Reshaping a nanobody against a cofactor biosynthesis protein

The target was a dinitrogenase iron-molybdenum cofactor biosynthesis domain-containing protein from Synergistaceae, possibly a single domain of it. Its binding site comprised an exposed β-strand, a loop, the helix that followed, and part of a second helix.

Target sequence: MTIAVAAEGNTGDSKTSDRFARSPWFLLFSEDGRFLKALKTDPSEHGAAAMAVGLLAENGVQVVLAPQLGPNAVTALRQGDIKAYACSAATAQEAVKLYLSGDLERLA

Starting nanobody: QVQLQQSGGGLVQAGGSLRLSCAASGRTSISGIVGWFRQAPGKEREFVGGISRRGDIITYADSVRGRFTISRDDAKATVYLQMNSLKPEDTAVYYCATPSLRSEGVVVYVKPIWGQGTQVTVSS

Residues are numbered sequentially along each chain, not by an antibody scheme. All structures and binding outcomes here were computed, and none was measured in the laboratory.

At the start, the binder's CDR3 lay along the target strand, with V106, V108 and V110 forming backbone hydrogen bonds to target A38 and K40. Binder I33, F37 and F47 covered the helix bearing A50, M51 and G54, while I57 and T59 in CDR2 reached target Q79. Each variant was made from, and compared with, the best design so far, called the working design.

The first change, V108Q, appeared in the prediction to impair binding. The CDR3 valine had rested against target L39 while its backbone paired with A38 and K40. With glutamine, no reliable pose emerged. A polar amide may be a poor neighbour for the leucine, but without a pose this remained conjecture. Valine stayed.

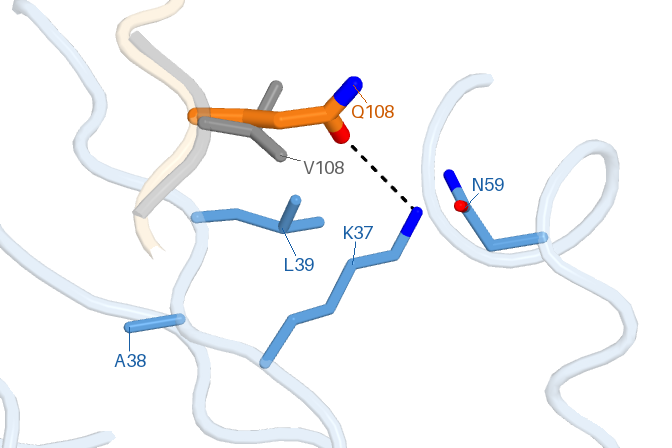
V108Q near target K37, A38, L39 and N59, with the old side chain gray, the new one orange and target residues blue. Dashes in these pictures mark polar contacts in a single prediction; some don't hold up in repeat predictions, and the text doesn't count them.

Once G32P, R53K and V106L were in the sequence, predicted affinity was essentially unchanged. In CDR1, position 32 lost a faint contact with target E58, while K53 in CDR2 settled against that oppositely charged residue. Binder L106 kept its contact with target F35 and backbone bond to A38 but lost K37. The effects were either small or offsetting, and none of the changes was kept.

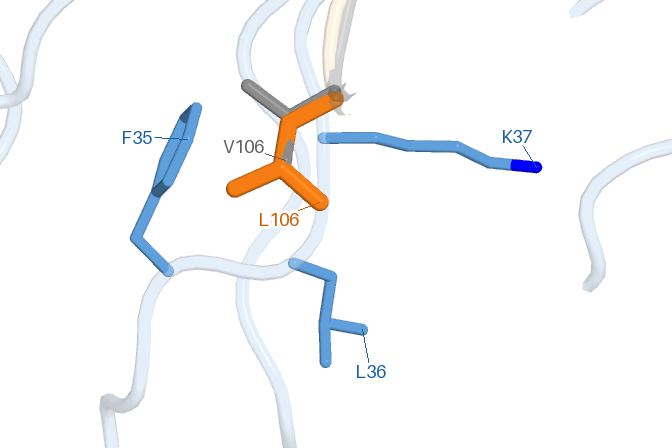
V106L beside target F35, L36 and K37.

With I30T introduced, predicted affinity rose. Neither residue at this CDR1 position touched the target consistently, so direct contacts did not explain the gain. The interface shifted elsewhere: binder I33 traded target M51 for L55, F37 reached G47, and the Y60 backbone bonded to Q79, while I57 lost contact with Q79 and G80. T30 entered the working design.

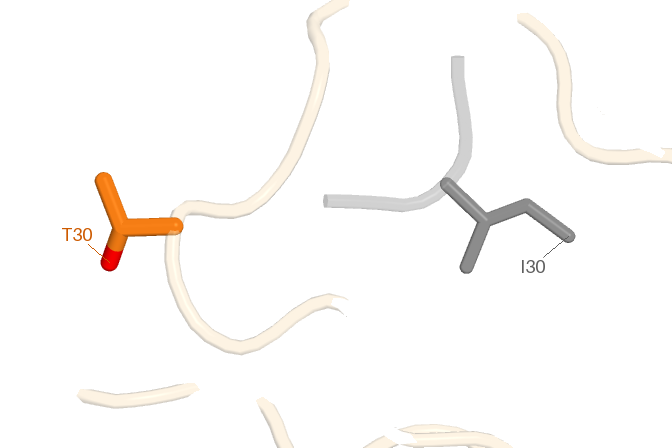
I30T, with the old binder laid onto the new pose and no target residue close enough to draw.

With P112M, the binder was expected to bind much more tightly. The CDR3 proline had lain against target E45, whereas methionine only grazed M51, too little to explain so large a gain. Removing the proline ring may have let the loop seat differently. Binder I33 regained target M51 and I57 reached A76 and Q79, although F37 and T59 lost contacts. M112 was carried forward.

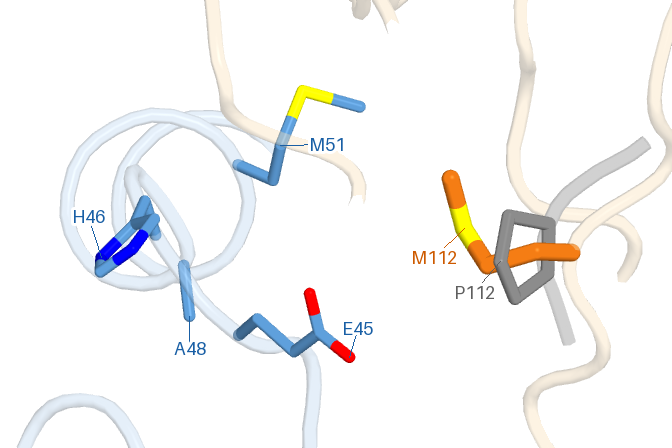
P112M among target E45, H46, A48 and M51.

The predicted effect of I57S was a decrease in binding. Isoleucine had covered A76, Q79 and G80 on the target's second helix, and serine made no lasting contact. Its neighbours also let go, binder I58 losing a backbone bond to Q79 and T59 losing A50. Serine was probably too small and polar to cover this patch, and isoleucine was retained.

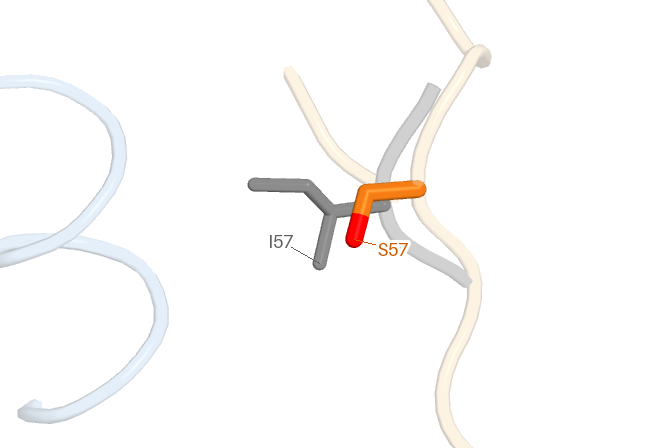
I57S, with the old binder laid onto the new pose and no target residue near enough to show.

V106E appeared to have no real effect on modelled binding. Like valine, glutamate lay against target F35 and made the backbone hydrogen bond to A38. That bond needs no particular side chain, which may explain why this end of the paired strand accepted even a charge. The working design kept valine.

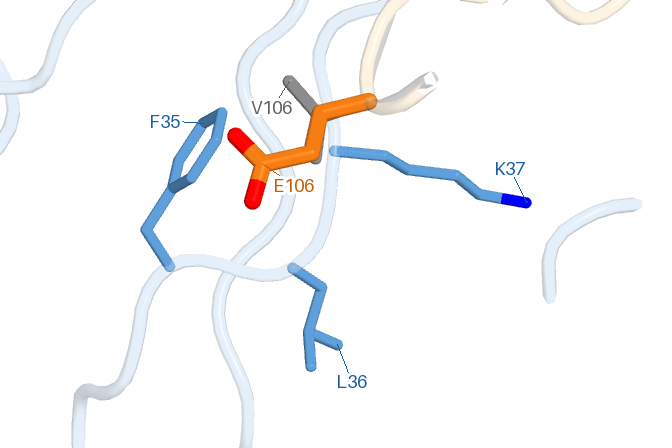
V106E next to target F35, L36 and K37.

Once I57Y was in place, predicted affinity was lower. Tyrosine touched target G80 but missed A76 and Q79, and binder I58 and T59 lost the same contacts as with serine. Since both a smaller and a larger residue had fallen short, the patch seemed to suit a medium-sized aliphatic group. I57 remained.

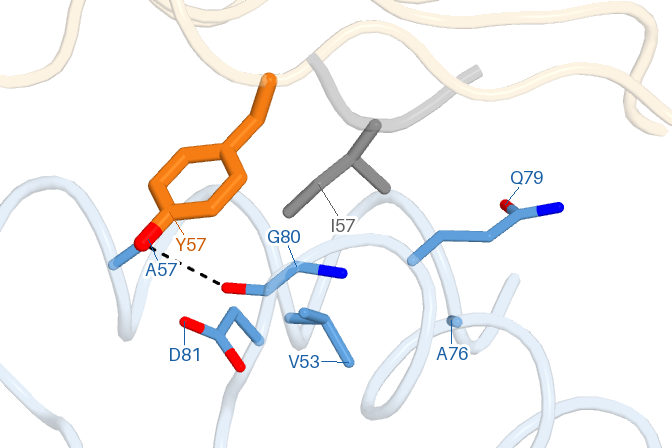
I57Y with target V53, A57, A76, Q79 and G80.

With I33P, R53P and V108G introduced together, predicted affinity fell sharply. Binder P33 kept target M51 and G54 but lost L55 and E58, and P53 touched G54 instead of E58. G108 preserved the backbone bonds but had no side chain to offer target L39. Lost nonpolar contact and proline's constraints on two loops were both plausible causes, and could not be separated. All three changes were discarded.

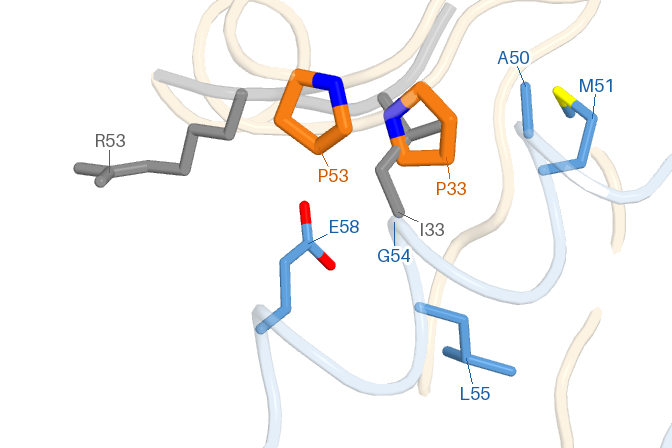
I33P and R53P facing target A50, M51, G54, L55 and E58.

With I33V and P99L, the binder was expected to bind more tightly. The shorter V33 held target M51 and G54 but gave up L55 and E58. In CDR3, where proline had only brushed M51, L99 lay against both M51 and L55. The pair may have shared this hydrophobic helix face more effectively, though neither change was tested alone. Both joined the working design.

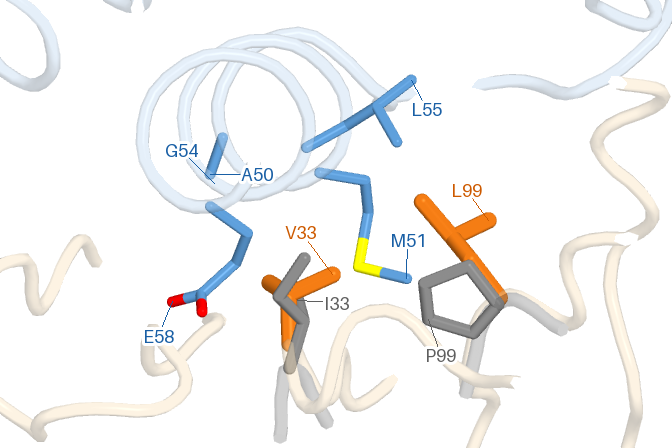
I33V and P99L against target A50, M51, G54, L55 and E58.

For L101E with V108F, the prediction was little change in binding. Position 101 in CDR3 exchanged nonpolar contact with target L55 for a hydrogen bond to N59. Binder F108 kept the strand pairing and the contact with target L39, and added K37. There was evidently room for a larger hydrophobic group here, at least alongside E101. Neither change was adopted.

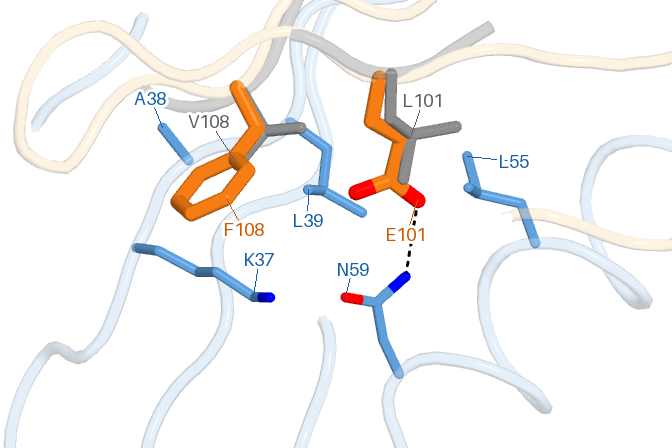
V108F and L101E near target K37, A38, L39, L55 and N59.

V33G with V110S appeared to weaken modelled binding. Without a side chain, binder position 33 only skimmed target M51 and E58. S110 kept its backbone pairing with target K40 and added a hydrogen bond to that backbone, but lost valine's side-chain contacts with K40, T41 and L55. The new bond apparently did not repay the nonpolar contact lost at the two positions, so both valines stayed.

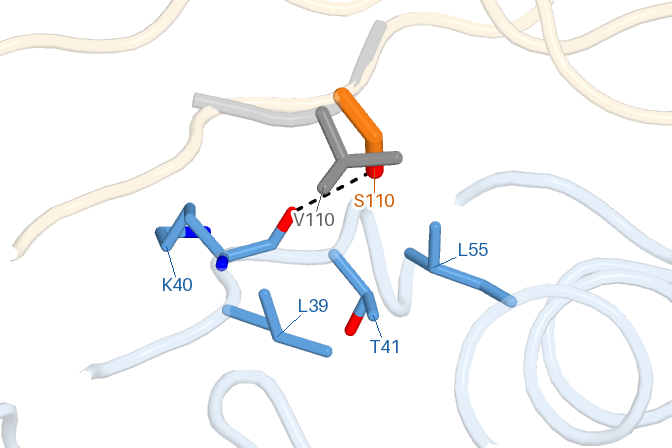
V110S beside target L39, K40, T41 and L55.

Once S52D, S103P and M112Q were in the sequence, predicted affinity was higher. D52 in CDR2 lightly touched target G54, and position 103 in CDR3 stayed clear of the target. Methionine 112 had by now come to rest against target E45 and M51; glutamine kept both contacts and added a hydrogen bond to the H46 backbone. That bond was the most visible gain, but the credit belonged to the group, and all three were carried forward.

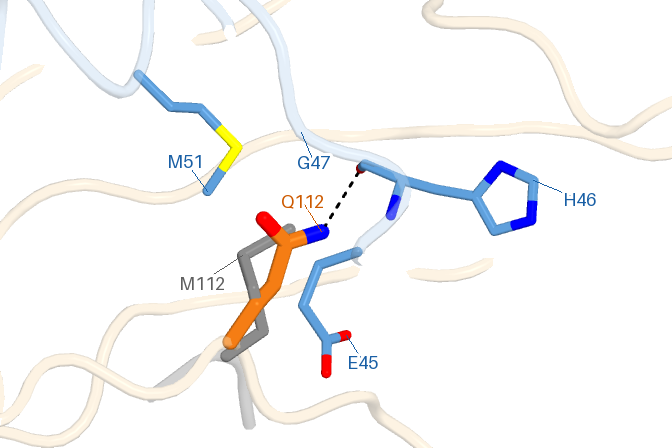
M112Q with target E45, H46, G47 and M51.

With D52N, L99F and Q112M introduced, predicted affinity fell. Binder N52 grazed target E58 instead of G54, F99 touched M51 and L55 as leucine had, and M112 gained G47 but lost the bond to H46. Elsewhere, binder G32 lost a backbone bond to target E58 and I57 slipped off A76 and Q79, though other contacts formed. This variant alone could not identify the cause, and it was set aside.

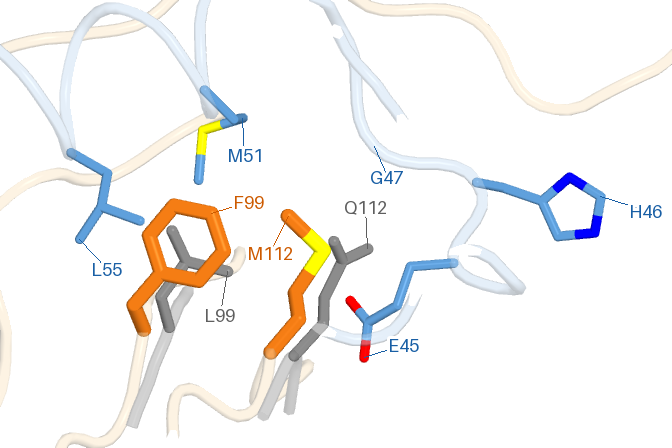
Q112M and L99F near target E45, H46, G47, M51 and L55.

With G32N, the binder was expected to bind less tightly. The glycine backbone had been hydrogen-bonded to target E58, which asparagine only brushed, although binder V33 took up a backbone bond to it. The CDR1 loop may have shifted unfavourably. Proline had been tolerated here among other changes in an earlier design, so this did not establish a strict need for glycine. G32 stayed.

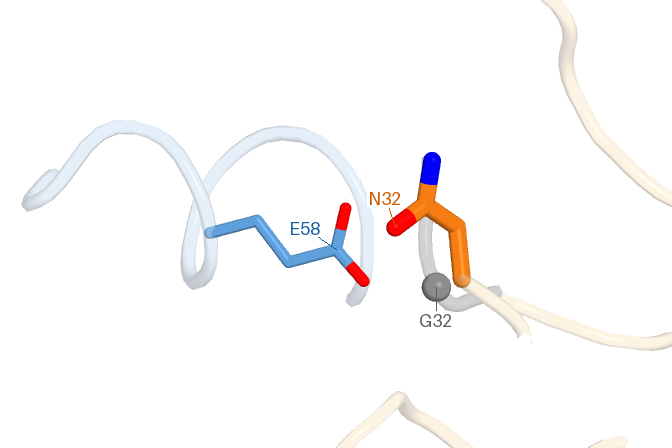
G32N beside target E58.

For L99F with Q112M, the computed binding was about the same. Binder F99 again covered target M51 and L55, and M112 again traded the H46 bond for contact with G47, so that bond seemed dispensable. This variant differed from the earlier, weaker triple only in retaining D52, which implicated D52N in that loss. The faint contacts at position 52 did not reveal why. The working design was left as it was.

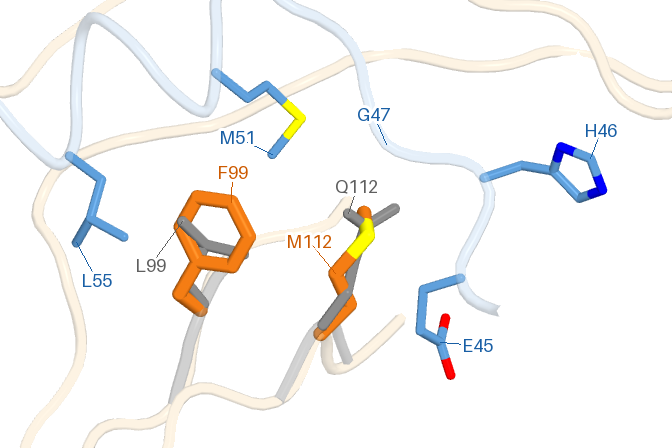
Q112M and L99F alongside target E45, H46, G47, M51 and L55.

I58K appeared to leave modelled binding unaffected. This CDR2 position bonded to target Q79 through its backbone, and lysine did so just as isoleucine had, which probably explained the tolerance. Binder I57 gained contact with target V53 without evident benefit. The change was not kept.

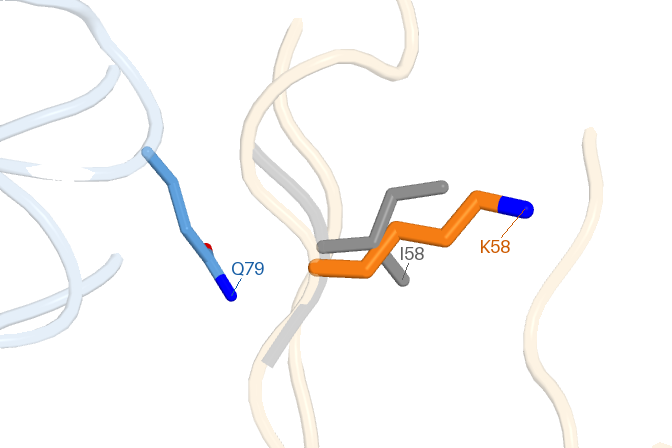
I58K next to target Q79.

Once D56E was in place, predicted affinity held steady. Both acidic residues sat at the margin of the CDR2 interface, scarcely reaching target Q79. An extra methylene preserved the charge and found no new partner, and aspartate was retained.

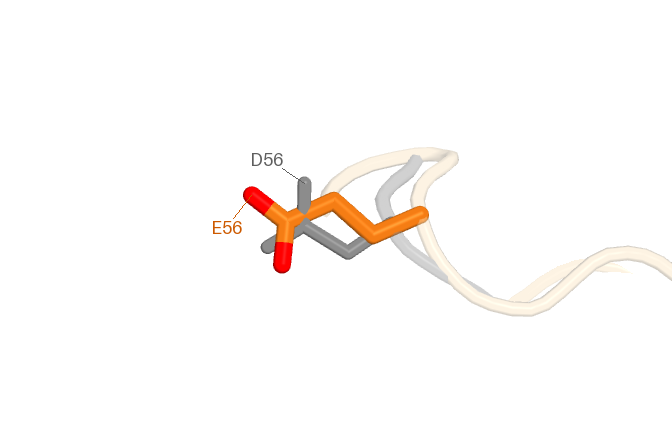
D56E, with no target residue close enough to draw.

With T59Y and A97V introduced, predicted affinity fell. Binder Y59 added target N72 and T75 to threonine's contacts with A50 and A76, and V97, at the base of CDR3, pressed more closely on M51. However, binder I57 lost A76, Q79 and G80 altogether. The added bulk may have displaced it, so that new contacts cost a more useful set. Both changes were dropped.

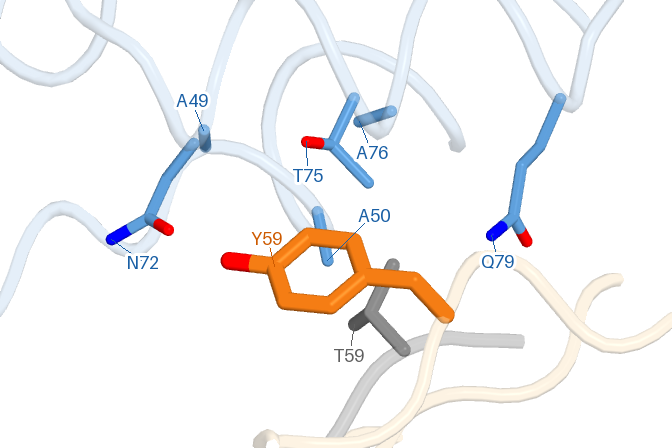
T59Y among target A49, A50, N72, T75, A76 and Q79.

The best design was therefore the one reached with S52D, S103P and M112Q. It differed from the start by I30T, I33V, S52D, P99L, S103P and P112Q, and was predicted to bind far better, with a confidently modelled interface.

Final nanobody: QVQLQQSGGGLVQAGGSLRLSCAASGRTSTSGVVGWFRQAPGKEREFVGGIDRRGDIITYADSVRGRFTISRDDAKATVYLQMNSLKPEDTAVYYCATLSLRPEGVVVYVKQIWGQGTQVTVSS

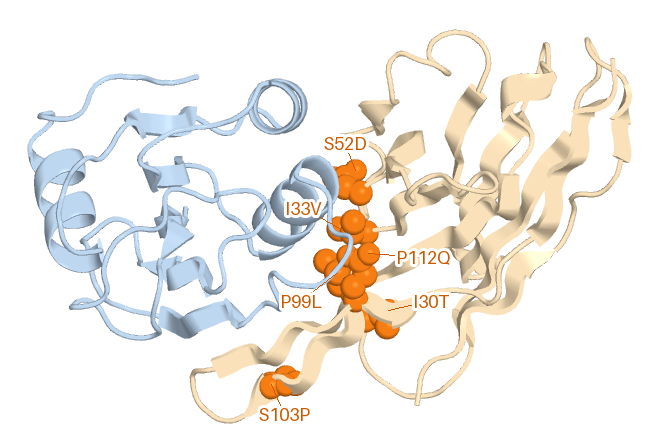
The final complex, with the target pale blue, the binder pale orange and side chains that differ from the start as orange spheres.

For this target, the predictions favoured a CDR3 strand paired with target A38 and K40 through binder positions 106, 108 and 110. Position 106 was permissive, whereas the better designs had a hydrophobic side chain at 108, against target L39, and valine at 110, against T41 and L55. The target's M51, G54 and L55 face suited nonpolar cover from binder V33 and leucine or phenylalanine at 99. Its A76, Q79 and G80 patch was best served by I57, with the compact T59 nearby.

The predictions also favoured methionine or glutamine over proline at binder 112, near target E45 and M51. T30 and D52 were preferred for reasons the contacts left unclear, while positions 56 and 58 tolerated the changes tried. The changes to avoid, on these predictions, were glutamine at 108, serine or tyrosine at 57, and asparagine at 32 or 52, along with combinations that stripped nonpolar contact from 33, 108 or 110, or added bulk at the expense of I57's hold on the second helix.